Editing an antibody Fv against a ribosome silencing factor

The target is the ribosome silencing factor of Desulfurella. Its site combines a helical stretch bearing aromatic, aliphatic and charged side chains with neighbouring strands and loops.

Target sequence: MNEILNILCEKKIENIKIIDMRRIQVLFDYFIIGTSNSLNQSLACIDELDKLNAINHVESDDKGDWILIDTGSTIVHLFSESKRKEIDLEYLWKDMPIETFKCK

Starting Fv: VH: QVQLVQSGAEVKKPGASVKLSCKASGFTDTIEIYSWVRQAPGQGLEWMGEIIAFQRAANYAQKFQGRVTITADTSTSTAYMELSSLRSEDTAVYYCARVGIYVDEDSDEGSIWYIDSWGQGTLVTVSS VL: DIQMTQSPSSLSASVGDKVTITCHASQGINNRLAWYQQKPGKAPKPLIYAASKLQSGVPSRFSGGGSGADYTLTISSLQPEDFATYYCQQSDSMRSTFGQGTKVEIK

Backbone model:
């Protein structure tokens, strides 16, 4: 997970939240949610994660406003700012432990 | 606009499992959120759980925790619900439902989720 | 989990009457409340979302109100086709819940 967070910070992904999903019956441990300012920024994150052989699967909506990166134990959600507000995963999962990750 | 077509009626013995399917069509966007709701004869609606297919996360009502599994296949727009260790009180009509999202752009409140479409229902009978 | 309690459990009314159904949540739910209508032998039908917004195609005699923990569904002039059971649902928590239902019978 630390390698994933470092890549997101290096690529300037904003407002990174970590949601601990271990309390519920799912096949992974964490969501990481971040705001991406462009498709190119998101693709750069994917390229770096792929170099680590960390990616099981990538899905995207038509415009790249919501990109899911499955790394096994951690699912990364990269949103545009507007799509992040629309879907509002933090509110949906507000009863789970949520941590704000501060990039150095 | 979204149409939900469920698999056919099932008859099961106590202790068995059942897996129901729900095929969606008529989507105008890519967000697939499914809910499963059951109704025993003469009883009210009972929320069982939901899944956001894209995020691969399901959550379940406490009553069904450990017995229910909800999955989705985005390539076929199909949701599934499996209920194990069936008992006679699990006899019910099982509905799949599509969850819609409302956002008030003039407010700083978050999105609001609600059922905007219901499937036709699937009768599951558990006879002892 | 958030408990949803509807009142009354059933009622009988005449065509043209004003009908009010209440839904009480065990905690505030931030307008994450929906109402559904179900006729015998049929799947439920959406009526109201976000506490007060009418679903497309729903007659204007239906309205929703309330806030916090207490919400209402009002039918301003009851019609014969409004014979049904009505359910509220909260979606504020990740574990959604329904009220027990209110059966509306036409006299």
């Amino acid at each position: 997970m630390n390698e994933i967070l470092n890549i997101l910070c290096e690529k300037k992904i904003e407002n990174i939240k970590i949601i601990d999903m271990r309390r519920i019956q799912v096949l992974f441990d964490y969501f990481i949610i971040g705001t991406s300012n462009s498709l190119n920024q998101s693709l750069a994150c994917i390229d770096e994660l792929d170099k680590l052989n960390a990616i099981n699967h990538v899905e995207s909506d038509d415009k790249g406003d919501w990109i899911l990166i499955d790394t096994g134990s951690t699912i990364v959600h990269l949103f545009s700012e507007s799509k992040r507000k629309e879907i509002d995963l933090e509110y949906l999962w507000k009863d789970m432990p949520i941590e704000t990750f501060k990039c150095k | 606009q979204v149409q939900l077509v469920q698999s056919g009626a099932e008859v099961k013995k106590p202790g068995a499992s059942v897996k129901l399917s729900c095929k969606a069509s008529g989507f105008t966007d890519t967000i697939e959120i499914y809910s499963w709701v059951r109704q025993a004869p003469g009883q009210g609606l009972e929320w069982m759980g939901e899944i956001i297919a894209f995020q691969r996360a399901a959550n379940y009502a406490q009553k069904f925790q450990g017995r229910v599994t909800i999955t989705a296949d985005t390539s076929t727009s199909t949701a599934y619900m499996e209920l194990s260790s069936l008992r006679s009180e699990d006899t019910a009509v099982y509905y799949c439902a599509r969850v819609g999202i409302y956002v008030d752009e003039d407010s700083d409140e978050g999105s609001i989720w609600y059922i905007d479409s219901w499937g036709q229902g699937t009768l599951v009978t558990v006879s002892s | 989990d958030i408990q949803m309690t509807q009142s009354p459990s059933s009622l009988s009314a005449s065509v043209g009457d004003k009908v009010t159904i209440t839904c009480h949540a065990s905690q505030g739910i931030n307008n994450r409340l929906a109402w559904y209508q179900q006729k015998p032998g049929k799947a439920p039908k959406p009526l109201i979302y976000a506490a007060s917004k009418l679903q497309s195609g729903v007659p204007s005699r239906f309205s929703g109100g309330g806030s916090g923990a207490d919400y209402t569904l009002t039918i301003s002039s009851l019609q014969p086709e409004d014979f049904a059971t009505y359910y509220c649902q909260q979606s504020d928590s990740m574990r959604s819940t329904f009220g027990q239902g209110t059966k509306v019978e036409i006299k």

All structures and binding outcomes here are computed, and none has been measured. Numbering runs sequentially along each chain rather than following an antibody scheme. At the start, CDR-H2 lies across the target's strands, while CDR-H3 and the light chain meet target residues between Glu86 and Met96.

Step 1 makes heavy-chain Gly110→Pro + light-chain Arg32→His. The glycine, in CDR-H3, grazes target Asp88, and the arginine, in CDR-L1, lies against target Tyr91. The pair is predicted to bind better and becomes the running best. Both new residues contact Tyr91. Proline may add surface while stiffening the loop, though the two contributions cannot be separated.

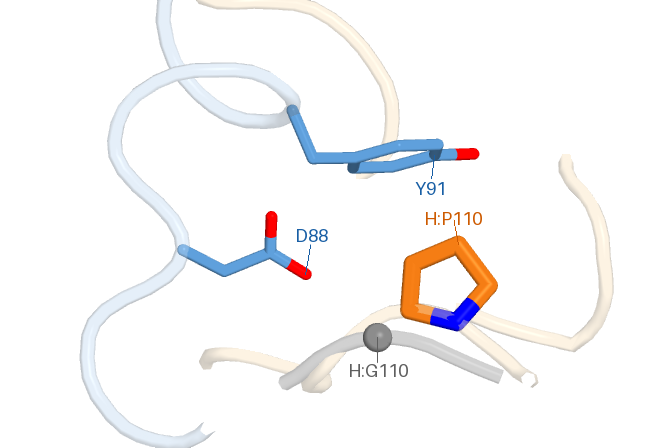
Heavy-chain Gly110→Pro beside target Asp88 and Tyr91, with the old residue gray, the new orange and the target blue. Each close-up shows one of several predicted models, with close polar atoms joined by dashes; the text follows the consensus of the predictions, so the two can differ.

Step 2 is heavy-chain Val103→His + light-chain Arg95→Tyr. The valine rests on target Lys85 and Glu86; the arginine has no steady partner. Computed binding goes up, and both edits stay. Histidine keeps the packing and hydrogen-bonds to the Lys85 backbone, while tyrosine only brushes target Ile24. Heavy-chain Ser111 and Trp113 also gain bonds to the target backbone, suggesting a better-seated CDR-H3.

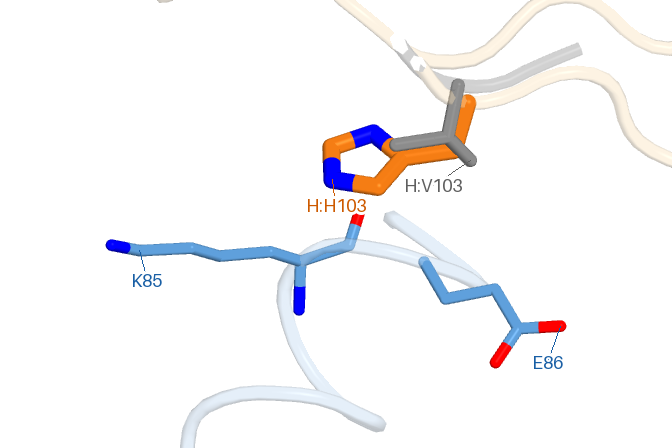
Heavy-chain Val103→His with target Lys85 and Glu86.

Step 3 tries heavy-chain Ile31→Val + light-chain Tyr95→Lys. The CDR-H1 isoleucine touches target Trp66 and Ile87, and the tyrosine skims target Ile24. The calculation disfavors the pair, which is dropped. Valine keeps both partners and lysine finds none. The cost may be indirect, since heavy-chain Trp113 loses its bond to the Ile87 backbone.

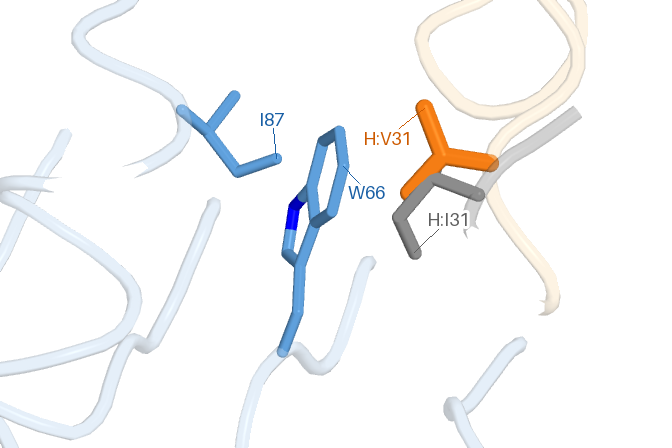
Heavy-chain Ile31→Val with target Trp66 and Ile87.

Step 4 makes heavy-chain Ile101→Glu + light-chain Asp92→Val. The isoleucine sits against target Ile87; the CDR-L3 aspartate hydrogen-bonds to target Tyr91 and, through its backbone, to target Lys94. The variant is predicted to bind far worse and is discarded. It cannot be placed reliably, so its contacts are unknown. Putting a charge against a hydrocarbon and removing a hydrogen-bond acceptor are both plausible penalties.

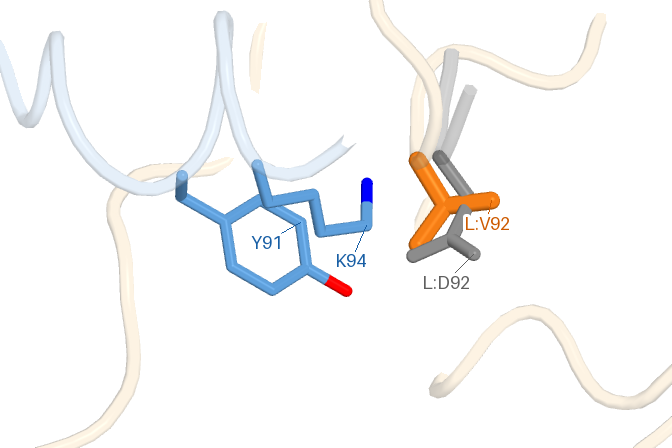
Light-chain Asp92→Val, overlaid on the earlier pose, with target Tyr91 and Lys94.

Step 5 is heavy-chain Arg56→Lys + heavy-chain Pro110→Trp. The arginine touches target Phe28 and forms a salt bridge with target Asp70; the proline meets target Tyr91. Computed binding falls sharply, and neither edit is kept. Lysine loses the bridge and scarcely reaches Phe28, while tryptophan still contacts Tyr91. Arginine's reach, proline's rigidity or both may be missed.

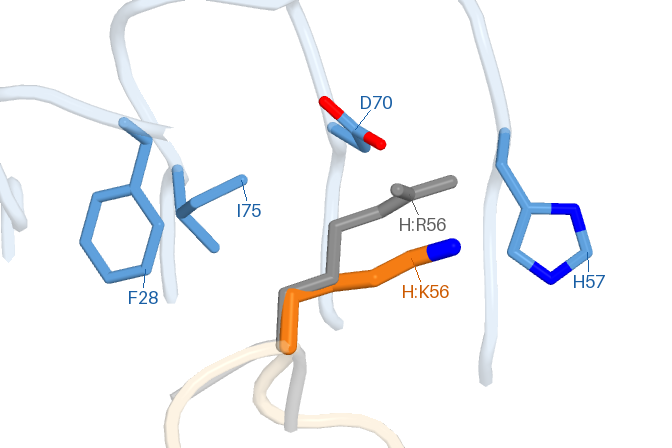
Heavy-chain Arg56→Lys with target Phe28, His57, Asp70 and Ile75.

Step 6 makes heavy-chain Ser111→Tyr alone. The serine hydrogen-bonds to the backbone of target Lys85 and Glu86, and its own backbone bonds to target Asp88. The calculation strongly disfavors the edit, so serine stays. Tyrosine leans on Lys85 and Glu86 without those bonds, and heavy-chain Ile101 and His103 lose their packing. The spot seems to need a small polar side chain.

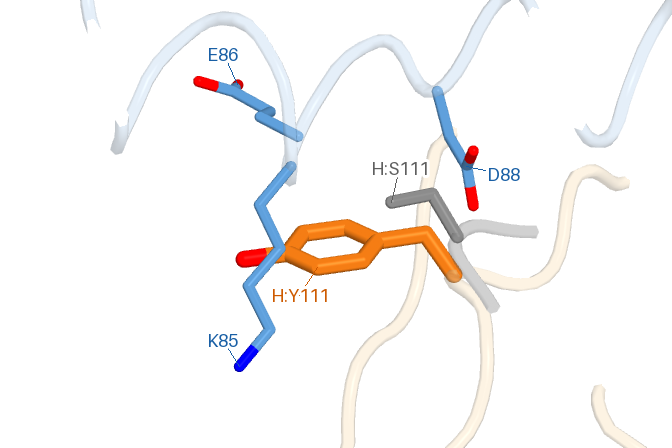
Heavy-chain Ser111→Tyr with target Lys85, Glu86 and Asp88.

Step 7 tries light-chain His32→Val + light-chain Asp92→Glu. Both old residues contact target Tyr91, and the aspartate also bonds to target Lys94. The pair is predicted to bind worse and is set aside. Glutamate preserves the contacts and adds a Lys94 salt bridge, but valine leaves Tyr91 and heavy-chain Arg56 loses its bridge to target Asp70. Those losses may outweigh the gain.

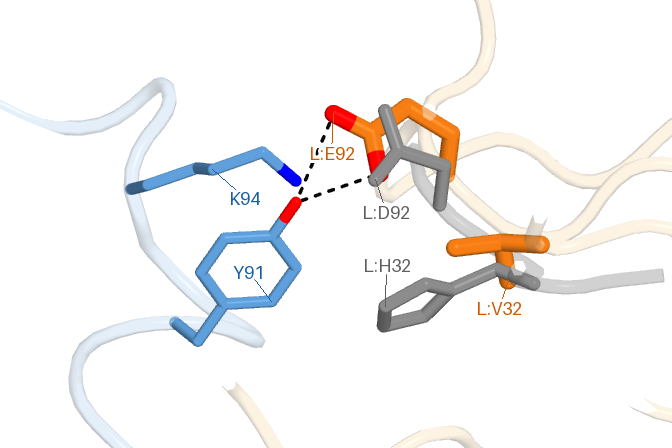
Light-chain His32→Val + light-chain Asp92→Glu with target Tyr91 and Lys94.

Step 8 is heavy-chain Ala57→Val + light-chain His32→Tyr, at residues touching target Phe28 and Tyr91 respectively. Computed binding goes down, leaving the running best unchanged. Valine additionally reaches target Phe31 and Trp93, and tyrosine retains Tyr91. However, heavy-chain Ile52 comes off target Trp66 and light-chain Asp92 stops packing against Tyr91, so the added bulk may displace neighbours.

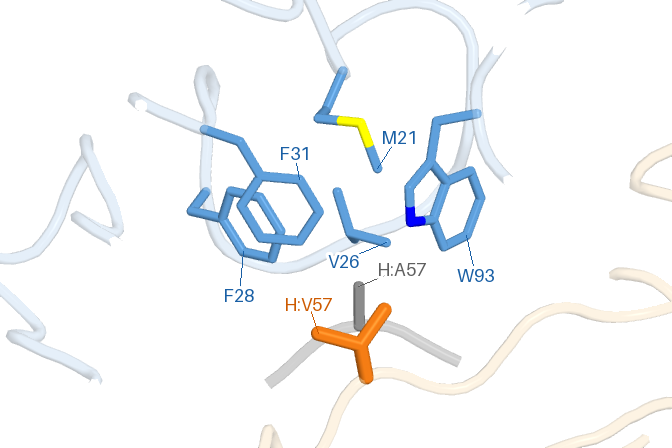
Heavy-chain Ala57→Val with target Phe28, Phe31 and Trp93.

Step 9 makes heavy-chain Asn59→Arg, where the CDR-H2 asparagine lies against target Trp93. Predicted binding is essentially unchanged, and the edit is not adopted. Arginine reaches target Leu92 as well as Trp93, but the extra contact apparently buys little.

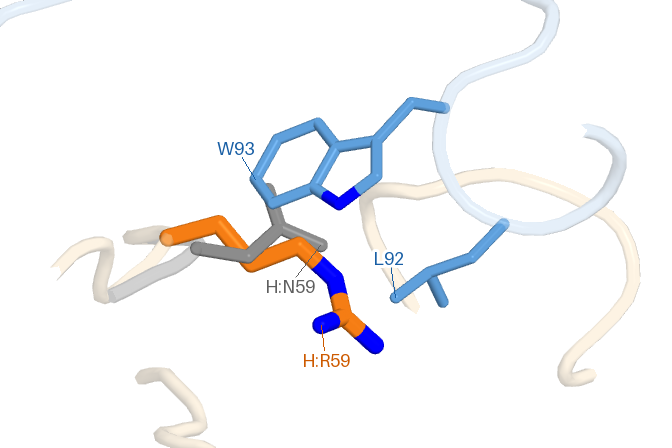
Heavy-chain Asn59→Arg with target Leu92 and Trp93.

Step 10 tries heavy-chain Gln55→Ala, where the glutamine rests on target Phe31. The calculation favors it, giving a new running best. Alanine only grazes target Leu68 and His77. Heavy-chain Ile52 gains target Trp93, and heavy-chain Arg56 switches its salt bridge from target Asp70 to Glu59. Removing a polar side chain from hydrophobic surroundings may let CDR-H2 settle.

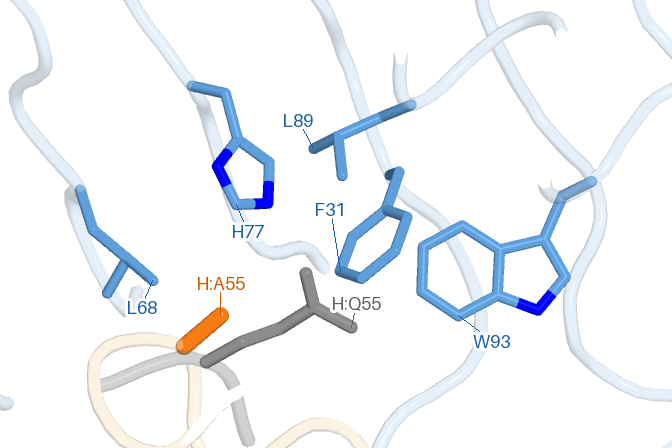
Heavy-chain Gln55→Ala with target Phe31, Leu68, His77 and Trp93.

Step 11 is light-chain His32→Phe + light-chain Asp92→Met. The histidine touches target Tyr91, while the aspartate hydrogen-bonds to it and now pairs with the charge of target Lys94. Computed binding drops steeply, and both edits are dropped. Phenylalanine still meets Tyr91, but methionine retains only the backbone bond to Lys94. Losing the carboxylate is a likely cost, alongside lost bonds from heavy-chain His103 and Trp113 to the target backbone.

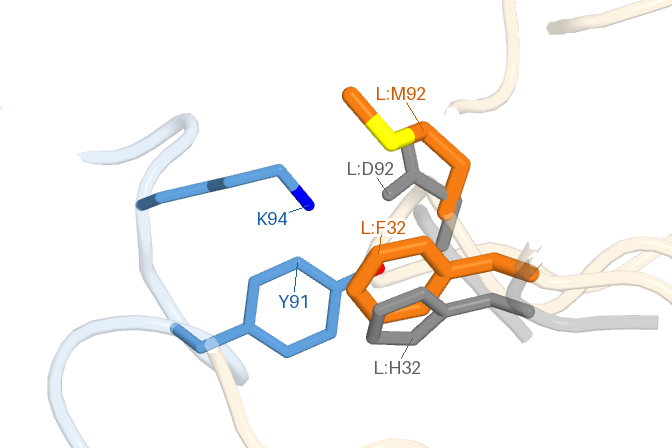
Light-chain His32→Phe + light-chain Asp92→Met with target Tyr91 and Lys94.

Step 12 makes heavy-chain Pro110→Glu + light-chain Met94→His. The proline contacts target Tyr91, and the methionine lies among target Ile24, Trp93 and Met96. The variant is predicted to bind worse and is not kept. Glutamate retains Tyr91. Histidine keeps Trp93 and gains a backbone bond with target Leu92, but gives up Ile24 and Met96, a patch that flexible, nonpolar methionine may suit better.

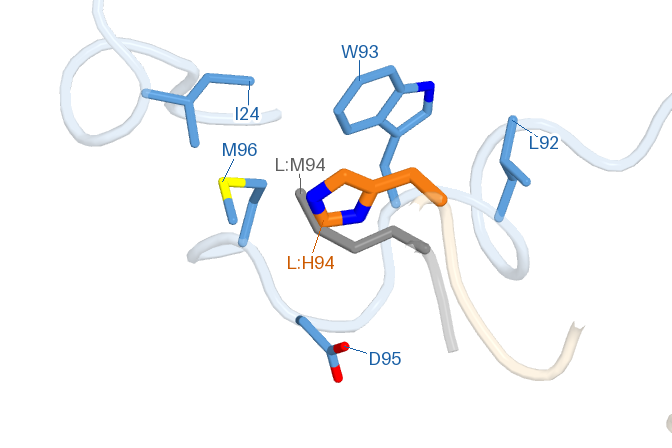
Light-chain Met94→His with target Ile24, Leu92, Trp93 and Met96.

Step 13 tries heavy-chain Phe54→Glu + heavy-chain Ala57→Gly. The phenylalanine covers target Glu59, Ser60, Trp66 and Leu68; the alanine now touches target Trp93. Computed binding goes up, and both edits are carried forward. The pose shifts. Glutamate hydrogen-bonds to target His57 and, through its backbone, to Glu59, while the glycine backbone bonds to target Gln25. Heavy-chain Arg56 also bonds to the backbone of target Leu27. This polar network seemingly offsets the like charge near Glu59.

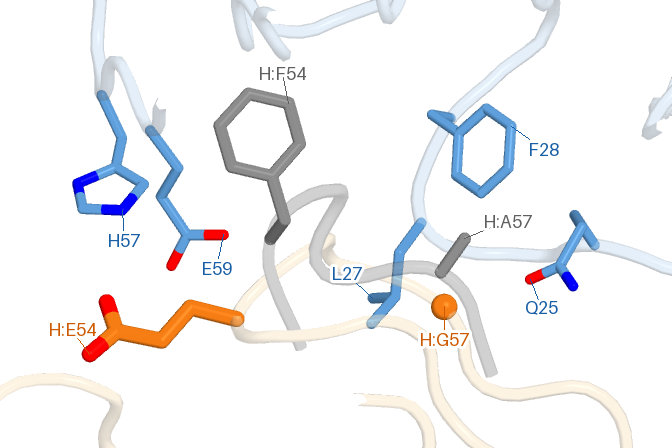
Heavy-chain Phe54→Glu + heavy-chain Ala57→Gly, the old binder overlaid on the new pose, with target Gln25, Leu27, His57 and Glu59.

Step 14 makes heavy-chain Glu54→Met, replacing the partner of target His57 and Glu59. The calculation disfavors it, so glutamate remains. The pose moves again, with methionine lying on target Glu59, Ser60 and Trp66, much as phenylalanine did. The His57 bond disappears, as does that from heavy-chain Arg56 to target Leu27, suggesting that polar anchoring matters more here than hydrophobic cover.

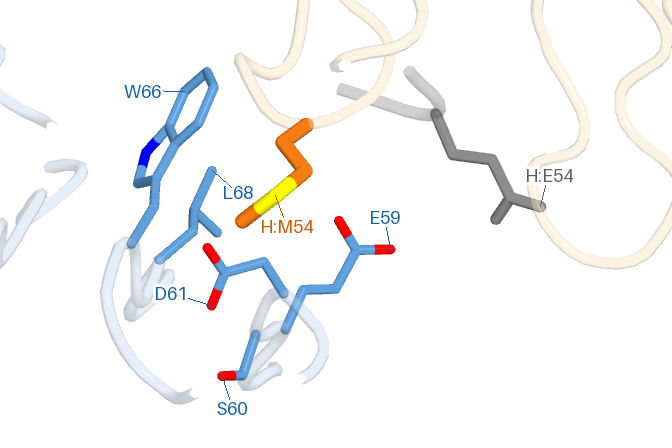
Heavy-chain Glu54→Met, the old binder overlaid on the new pose, with target Glu59, Ser60 and Trp66.

Step 15 is heavy-chain Ala53→Lys + heavy-chain Trp113→Leu. The alanine skims target Glu59; the tryptophan contacts target Leu89 and Leu92 and bonds to the backbone of target Ile87. The pair is predicted to bind far worse and is discarded. In a shifted pose, lysine has no stable partner and leucine holds only Leu92. Losing the indole's breadth and hydrogen-bond donor probably contributes, though lysine may too.

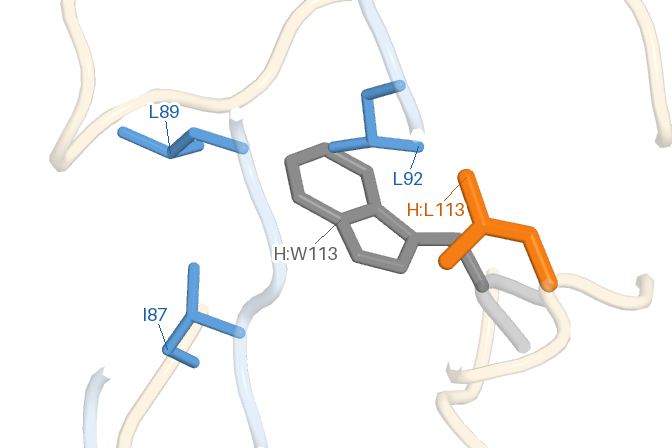
Heavy-chain Trp113→Leu with target Ile87, Leu89 and Leu92.

The overall best is the design from step 13, predicted to bind far better than the start, with a confidently modelled interface. It carries heavy-chain Phe54→Glu + Gln55→Ala + Ala57→Gly + Val103→His + Gly110→Pro and light-chain Arg32→His + Arg95→Tyr.

Final Fv: VH: QVQLVQSGAEVKKPGASVKLSCKASGFTDTIEIYSWVRQAPGQGLEWMGEIIAEARGANYAQKFQGRVTITADTSTSTAYMELSSLRSEDTAVYYCARVGIYHDEDSDEPSIWYIDSWGQGTLVTVSS VL: DIQMTQSPSSLSASVGDKVTITCHASQGINNHLAWYQQKPGKAPKPLIYAASKLQSGVPSRFSGGGSGADYTLTISSLQPEDFATYYCQQSDSMYSTFGQGTKVEIK

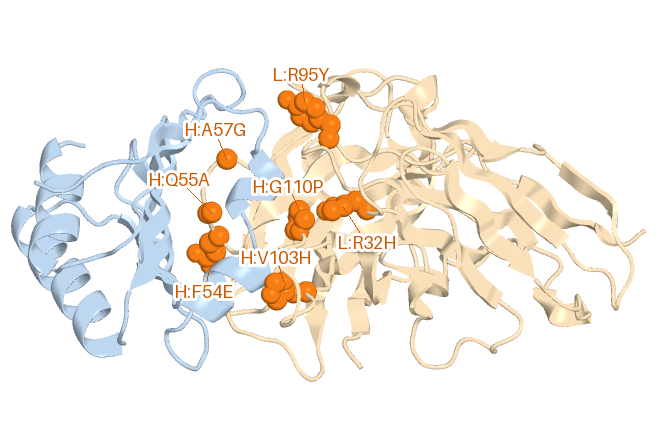
The final complex, target pale blue and binder pale orange, with side chains that differ from the start as orange spheres.

The predictions favor a CDR-H3 that hydrogen-bonds to the target backbone from Lys85 to Ile87, using a small hydroxyl at heavy-chain 111 and an indole at heavy-chain 113. Around target Tyr91 they favor heavy-chain Pro110, light-chain His32 and light-chain Asp92, whose carboxylate also meets target Lys94, with light-chain Met94 on the adjoining hydrophobic patch. In CDR-H2 they favor glutamate at heavy-chain 54, small residues at 55 and 57, and arginine at 56 reaching target Asp70.

They disfavor bulk at heavy-chain 111, a hydrophobic replacement for heavy-chain Glu54 or light-chain Asp92, and possibly a charge at heavy-chain 101. Of these preferences, only those at heavy-chain 54, 55 and 111 rest on single edits; the others are inferred from pairs.